The target is the tRNA threonylcarbamoyladenosine biosynthesis protein TsaE, from an unclassified member of the Parcubacteria group.

Target sequence: MAQNNINSLDDLRLFAKDFCAQLKPGTVVALVGPLGAGKTTLVQMIALELGITARVTSPTFALVKEYEVPNKARKISRMYHIDLYRLDRIDDDLGFEEYFADIDSVVFVEWAEKAKHILPASAVWLEILVKNNSKNGVRSRFFGNKKNDS

Starting minibinder: MDYLGKNKKKYKKQIKYLKEVIKKHVKDKDKQDDLMLKAGTLLFIALERGFDDEQLKQVLENFGENVEFKSEEEKKDFIKDLKKIFDKVNQ

Backbone model:
Amino acid sequence: MAQNNINSLDDLRLFAKDFCAQLKPGTVVALVGPLGAGKTTLVQMIALELGITARVTSPTFALVKEYEVPNKARKISRMYHIDLYRLDRIDDDLGFEEYFADIDSVVFVEWAEKAKHILPASAVWLEILVKNNSKNGVRSRFFGNKKNDS
Amino acid sequence: MDYLGKNKKKYKKQIKYLKEVIKKHVKDKDKQDDLMLKAGTLLFIALERGFDDEQLKQVLENFGENVEFKSEEEKKDFIKDLKKIFDKVNQ
Repeated sequence: MAQNNINSLDDLRLFAKDFCAQLKPGTVVALVGPLGAGKTTLVQMIALELGITARVTSPTFALVKEYEVPNKARKISRMYHIDLYRLDRIDDDLGFEEYFADIDSVVFVEWAEKAKHILPASAVWLEILVKNNSKNGVRSRFFGNKKNDS
Repeated sequence: MDYLGKNKKKYKKQIKYLKEVIKKHVKDKDKQDDLMLKAGTLLFIALERGFDDEQLKQVLENFGENVEFKSEEEKKDFIKDLKKIFDKVNQ
């Protein structure tokens, strides 16, 4: 399983840049990790890499925010940012299908484990793990693909 | 770290203020370091993309909106101080 160890600003910057460079239109990215791990910040970094200058904040109350991608960076026209943190019930009829079906977009879903049954099988699952490094007390982060197994 | 390169001299004061704002509002040293890492990376990417000062201010405001505090009042105070980093009054 591929993991990316993040111990510095350069590590985090290069991860975000490399991840963005591999994005394709129609990709759904499922973000999992504990509160405060950096899910929203990663979306903000990727948005900046795509050239999005608009305000990118957690869509917690709005559930979904849409952003126009200038100049079709990576052939992507739109970025959707979905945050499931505040939802108590995740039913099939919540209307997220239109975002997942948008072939010109990329979709980032925070707290995606709450809604595995409505995410497409092709979704890319990215897990952020935070570990304290006992050596010098430095905290490190691991970004790795989480297989969407049944 | 030299990722700010040619911009380091121009924005040295703002980076110093960012660290001071984080230290003012966040007492846990590990959390301070984490926030500085995240905010610093966001600013670096934005500078590479050619953002001007008003856009950098918005990047920090967006960053601050996502920082967890025990109360909305504490978060609003944090964001208020972040927005001042690039204010012309503080040049």

Every structure and every effect on binding described here was computed, and none was measured in an experiment.

## Step 1: M1I and E48L

The starting design was the first template, meaning the best design so far. Its loop residue M1 rested against target D10, while E48 in helix 2 only grazed target R13. The two swaps were predicted to leave the binder holding the target far less tightly. No reliable bound arrangement emerged, so there were no new contacts to examine, and neither swap could be blamed alone. Both were dropped.

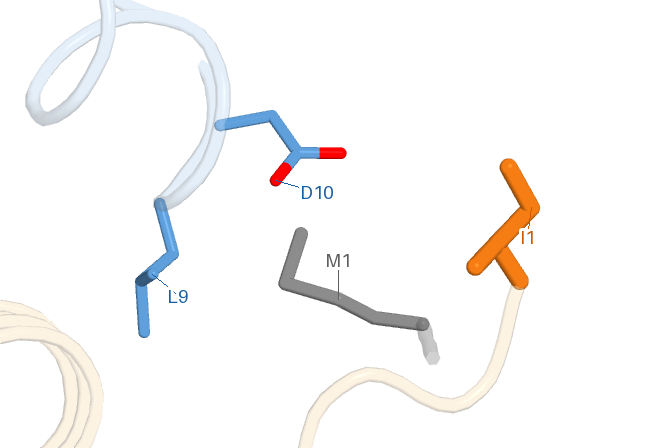
M1I near target L9 and D10, with the variant laid onto the earlier design's pose, the old side chain gray, the new one orange and target residues blue. Dashes in these pictures mark polar contacts in a single prediction; the text counts only contacts that most of the models share.

## Step 2: M36Y

Binder M36, in helix 2, had no consistent contact with the target. With tyrosine there, predicted affinity increased over the template, and the swap was kept. Y36 lay against target L9, which suggests that the broad ring covered a hydrophobic side chain that the flexible methionine had not settled on.

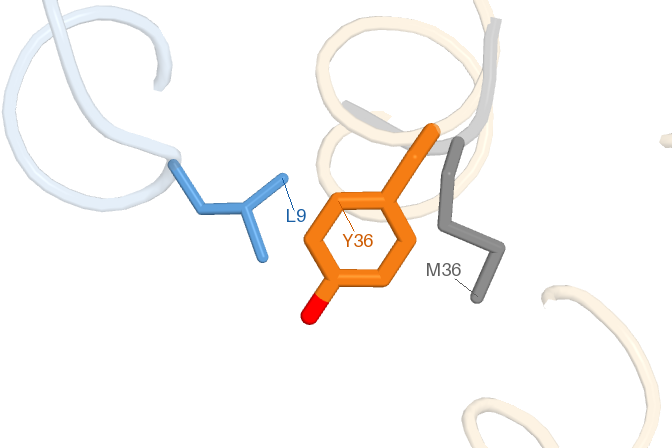
M36Y beside target L9.

## Step 3: Y3R and N62L

Binder Y3, in a loop, leaned on target R13, and N62 in helix 3 lay along target R55, V56 and T57. With these swaps, the binder ended up binding far worse in the prediction, so the template stayed. The variant could not be placed with confidence. Arginine may have repelled target R13, or leucine may have suited a polar site poorly, but the pair could not be separated.

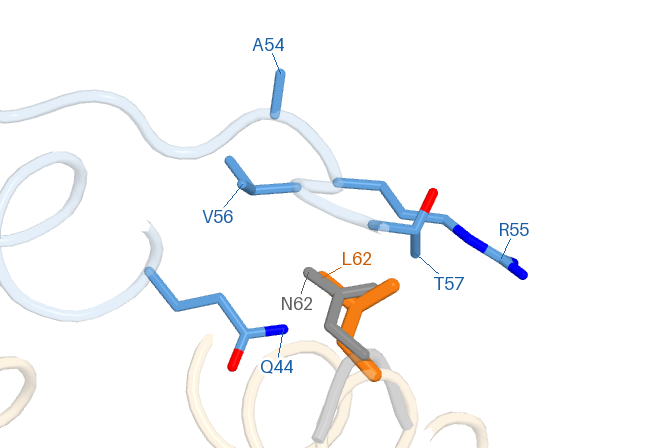
N62L with target Q44, A54, R55, V56 and T57.

## Step 4: K38G

Binder K38, in helix 2, hydrogen bonded to the backbone of target G36, touched target T41 and sat near the positive charge of target R141. Glycine was predicted to leave the binder gripping more tightly, and this became the template.

G38 only brushed target T41 and M45. Elsewhere, binder D34 settled against target R141, and binder E48 and E61 gained salt bridges to target R13 and R55, respectively. Removing a long, repelled side chain probably outweighed both the lost hydrogen bond and glycine's usual cost in a helix.

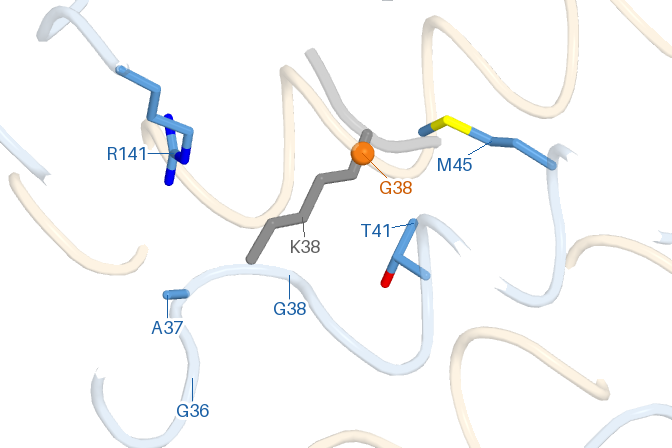
K38G among target G36, A37, G38, T41, M45 and R141.

## Step 5: R49Q

Binder R49, in helix 2, hydrogen bonded to the backbone of target L48 and E49 and rested on the latter. Computed affinity was roughly maintained after the swap, and the template kept its arginine. The shorter Q49 hardly reached either target residue, so those hydrogen bonds apparently added little, perhaps because water could satisfy the same groups.

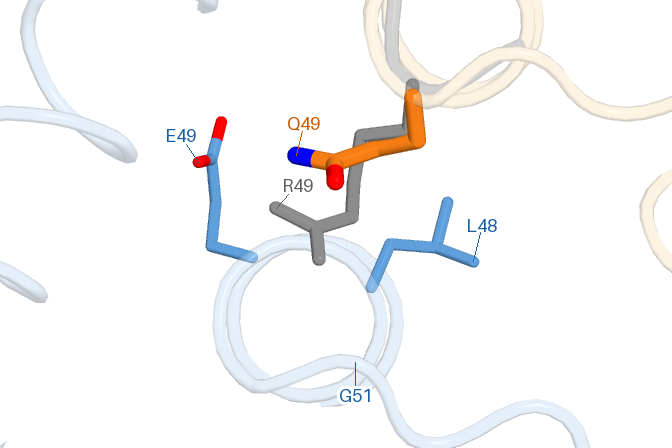
R49Q near target L48, E49 and G51.

## Step 6: L37V, F44Y and E48L

All three positions lay in binder helix 2. L37 nestled among target S8, L9, L12 and R141, and F44 touched target R13. E48 formed salt bridges with target R13 and K17, close to the like charge of target E49. The modelled binder ended up binding far worse and was discarded.

It had no dependable pose. Valine could have underfilled its site, and leucine could not form E48's salt bridges. E48L had now featured in two large predicted losses, though neither isolated it.

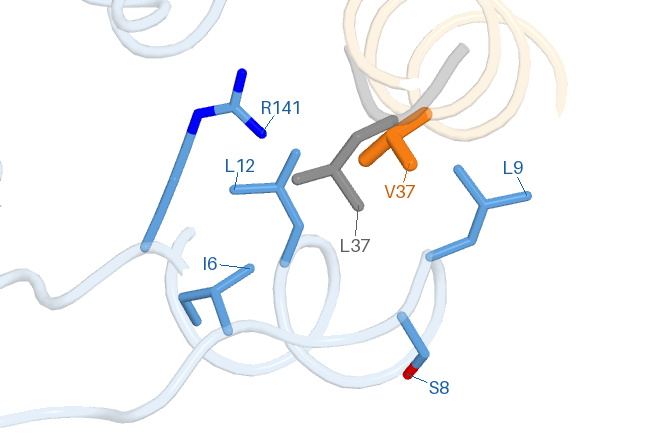
L37V with target I6, S8, L9, L12 and R141.

## Step 7: N62D

In helix 3, binder N62 touched target R55 and made a backbone hydrogen bond to target Q44. Aspartate was expected to leave binding about as tight as before, and it was not adopted. D62 lay against target R55 and T57 and formed a salt bridge with the arginine. However, binder E48 lost its bridge to target R13, and binder V59 came away from target L48, so gains and losses may have cancelled.

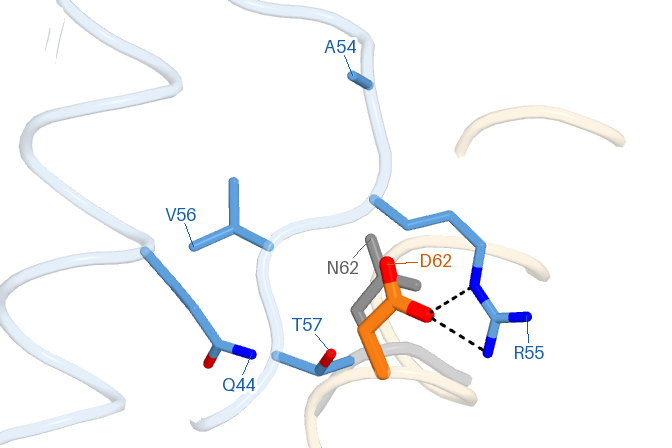
N62D alongside target Q44, A54, R55, V56 and T57.

## Step 8: F44A and E61V

Binder F44 in helix 2 rested on target R13, while E61 in helix 3 formed a salt bridge with target R55. Modelled affinity rose relative to the template, and both swaps were carried forward. A44 scarcely reached target R13, and V61 had no lasting target contact. The contacts did not explain the gain, and neither swap could take the credit alone.

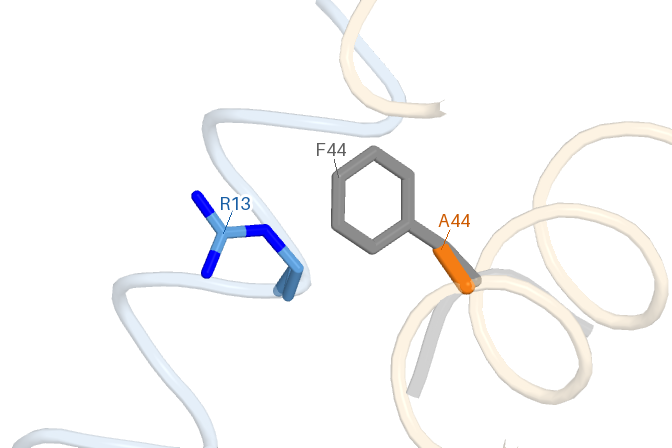
F44A next to target R13.

## Step 9: A44E and F63Y

Binder A44 in helix 2 just skimmed target R13, and F63 in helix 3 sat against target T41. As for this pair, the binder ended up with far worse predicted binding, and the template stood.

E44 touched target L9 and formed a salt bridge with target R13, but also came near the negative charge of target D10. Y63 still met target T41. Charge repulsion or a poorly accommodated hydroxyl might have been responsible; the new salt bridge was evidently not enough to compensate.

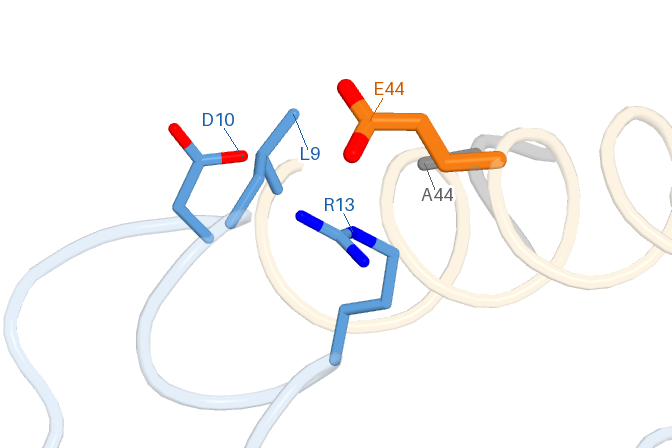
A44E with target L9, D10 and R13.

## Step 10: F63H

Binder F63, the helix 3 ring against target T41, was changed on its own. Histidine was predicted to leave the binder attached less tightly, so phenylalanine stayed.

H63 kept that contact and hydrogen bonded to target Q44, while binder Y36 reached target V138. But binder N62 lost its backbone hydrogen bond to target Q44, and binder N66 lost both its contact with target T40 and its bond to the backbone of target S58. The smaller, more polar ring probably disturbed the seating of helix 3.

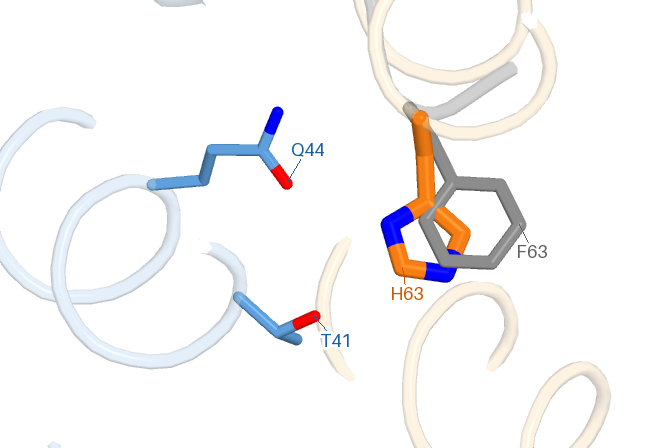
F63H beside target T41 and Q44.

## Step 11: M1R, I15L and N66I

Binder M1, in its loop, touched target L9, and I15 in helix 1 had no regular target partner. N66 in helix 3 met target T40 and S58, hydrogen bonding to the latter's backbone. Predicted affinity increased, and all three swaps entered the template.

R1 made no stable target contact, L15 reached target L9, and I66 lay across target T40, T41 and T57. Binder Y3 also gained a hydrogen bond to target R13. Threonine methyl groups plausibly suited isoleucine, as target L9 suited leucine, though the individual shares were unknown.

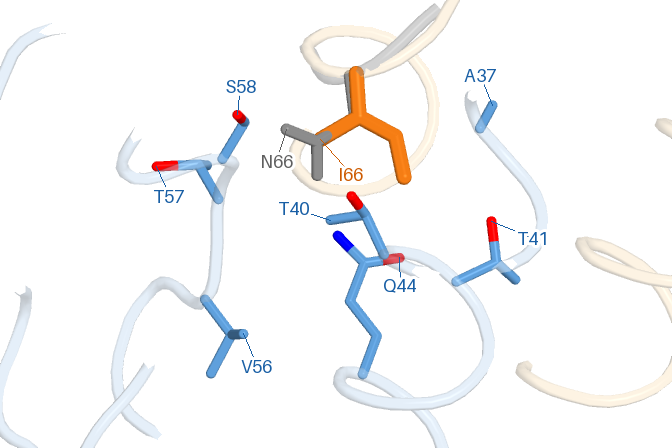
N66I among target A37, T40, T41, Q44, V56, T57 and S58.

## Step 12: F51L

Binder F51, in the loop between helices 2 and 3, leaned on target L48. With leucine, the modelled binder ended up binding about as well as before, and the template was unchanged. L51 made only glancing contact with target L48, suggesting that the full aromatic ring contributed little here.

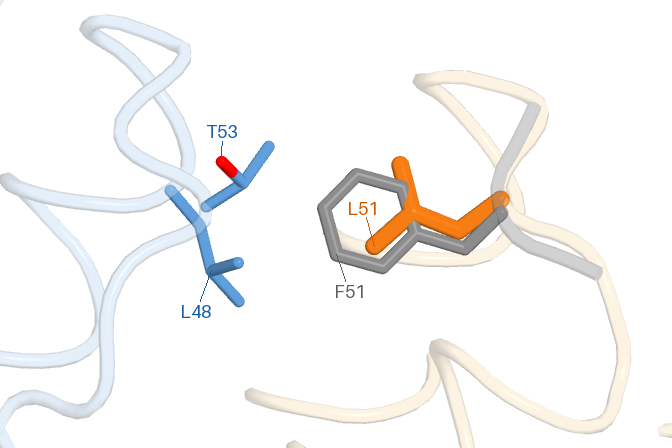
F51L near target L48 and T53.

## Step 13: R1M

This swap restored methionine at the binder's first loop position, where R1 had no persistent target contact. It was predicted to leave the binder holding on more tightly, and it was kept. M1 had no persistent contact either, although binder D33 now touched target G137 and V138. Nothing local explained the result, but it implied that the gain in step 11 came from I15L, N66I or both.

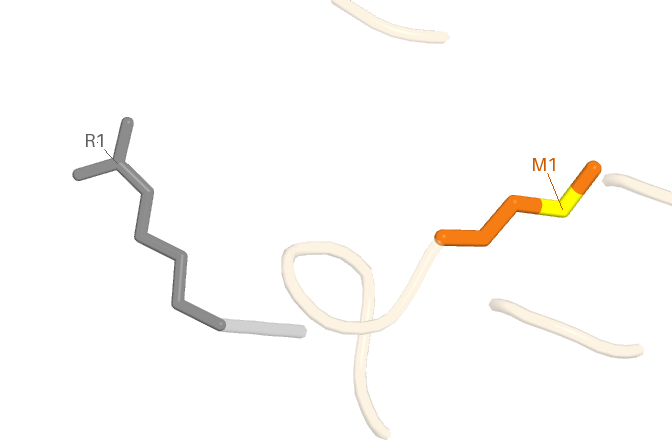
R1M, with the old binder laid onto the new pose and no target residue close enough to draw.

## Step 14: L15Y

Binder L15, in helix 1, sat against target L9. Computed affinity decreased with tyrosine, and the template kept leucine. Y15 still touched target L9, but binder T41 lost its hydrogen bond to that residue's backbone. Binder D33 and L37 also parted from target G137 and R141, respectively. The larger ring may have nudged helix 2 out of position.

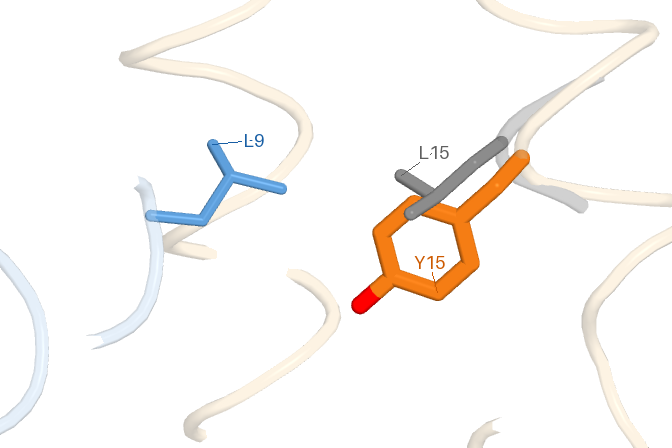
L15Y beside target L9.

## Step 15: I45L

Binder I45, in helix 2, fitted among target R13, M45, L48 and E49. As for leucine, predicted binding ended up about the same, and isoleucine was retained. L45 traded target L48 for target K17, while binder E48 settled against that lysine and no longer sat close to target E49. The site seemed to accept either shape of a similarly sized hydrophobic side chain.

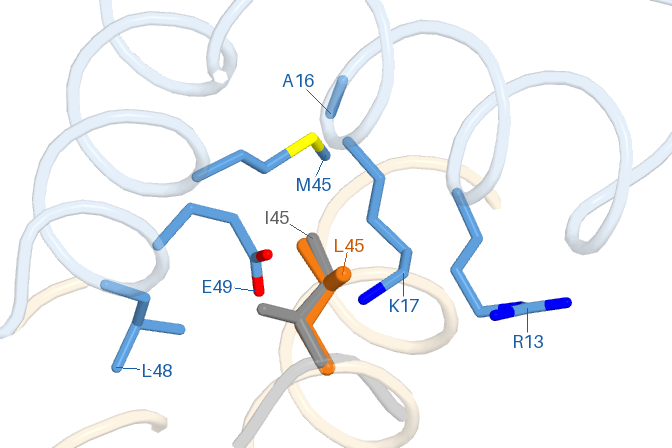
I45L among target R13, A16, K17, M45, L48 and E49.

## Step 16: D33A, R49L and Q55F

In binder helix 2, D33 touched target G137 and V138, and R49 lay on target L48 and E49, hydrogen bonding to their backbone. Binder Q55, in helix 3, grazed target T53. Together the swaps were expected to leave the binder less tightly bound, and none was kept.

A33 lost contact, and L49 hardly reached the arginine's former partners. F55 covered target L48 and T53, but binder F51 left target L48 and binder L37 left target V138. Binder D30 gained a backbone hydrogen bond to target R139, and binder D34 pressed against target R141. The new ring may simply have displaced existing packing while the other swaps gave up contacts.

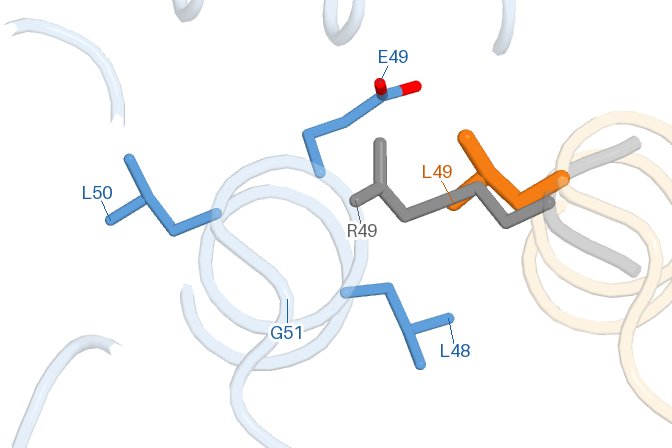
R49L near target L48, E49, L50 and G51.

## Step 17: L37Y, F63Y and E65H

Binder L37 in helix 2 contacted target L9, L12, V138 and R141. In helix 3, F63 met target T41 and E65 formed a salt bridge with target R55. Predicted affinity fell far below that of the template, which stayed in place.

No trustworthy pose was obtained. Burying hydroxyl groups or giving up the salt bridge could each have been costly. F63Y had also been part of the large drop in step 9, making it a suspect without proving the case.

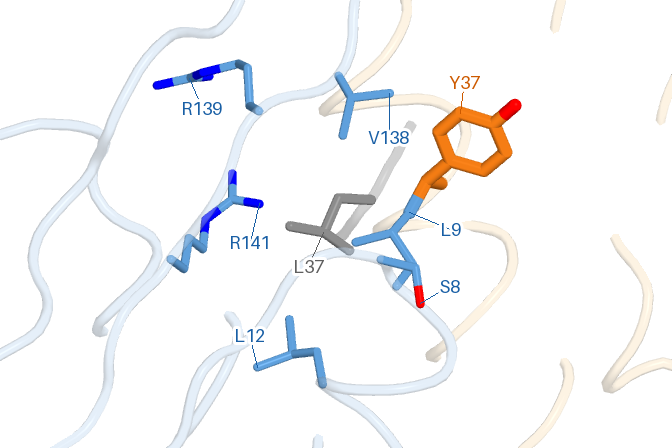
L37Y with target S8, L9, L12, V138, R139 and R141.

## Step 18: L37F

Binder L37, in helix 2 against target L9, L12, V138 and R141, was swapped alone. The binder ended up binding about as well as before in the model, so leucine remained.

F37 touched target I6, N7, S8, L9 and R141. Binder D30 gained a hydrogen bond to target N132 and a salt bridge to target R139. Binder D33 moved from target G137 and V138 to R139, and binder T41 lost its bond to the backbone of target L9. The ring apparently fitted through a rearrangement with no net benefit.

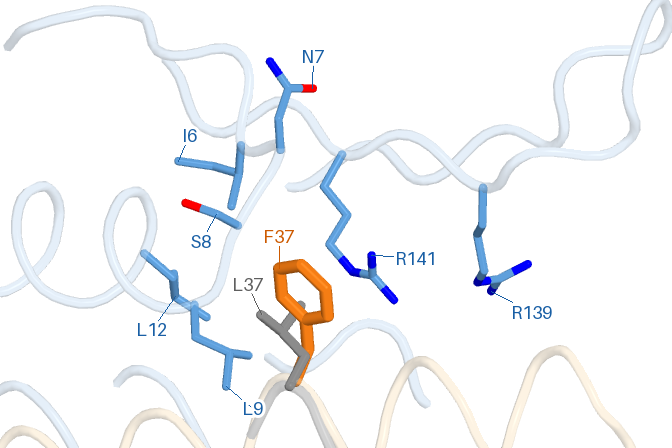
L37F among target I6, N7, S8, L9, L12, R139 and R141.

## The best design and what the predictions favored

The best design was the template from step 13, predicted to bind far better than the start and modelled with a confident interface. It carried I15L, M36Y, K38G, F44A, E61V and N66I.

Final sequence: MDYLGKNKKKYKKQLKYLKEVIKKHVKDKDKQDDLYLGAGTLLAIALERGFDDEQLKQVLVNFGEIVEFKSEEEKKDFIKDLKKIFDKVNQ

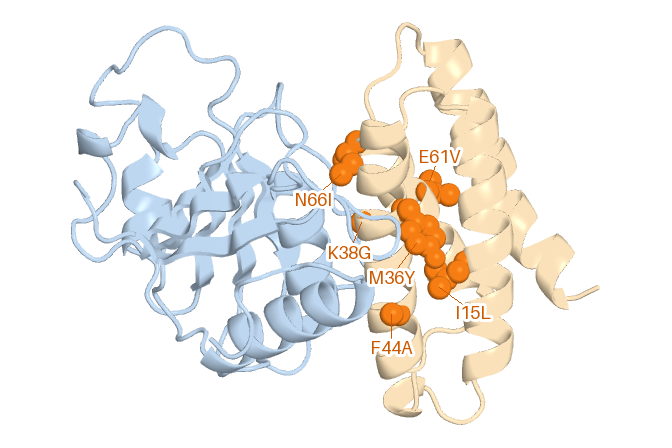
The whole final complex, with the target pale blue, the binder pale orange and side chains that differ from the start as orange spheres.

The predictions favored a largely hydrophobic face on binder helix 2, with L37, T41, L42 and I45 covering target L9, L12, M45 and L48. Phenylalanine at 37 and leucine at 45 were tolerated. Around target L9, tyrosine beat methionine at binder position 36, while leucine beat tyrosine at 15. In helix 3, the preferred design put nonpolar F63 and I66 against the threonine patch around target T41, although I66 was never tested alone.

Charge pairs surrounded this core: binder D34 with target R139 and R141, binder E48 with target R13 and K17, and binder E65 with target R55. Adding a salt bridge did not guarantee a predicted gain, and R49Q, F51L and N62D made little difference.

The predictions favored glycine over lysine at binder position 38, near target R141, and argued against arginine at 1 and histidine at 63. More tentatively, since these appeared only in combinations, they also favored avoiding tyrosine at 63, leucine at 48, and glutamate at 44 beside target D10.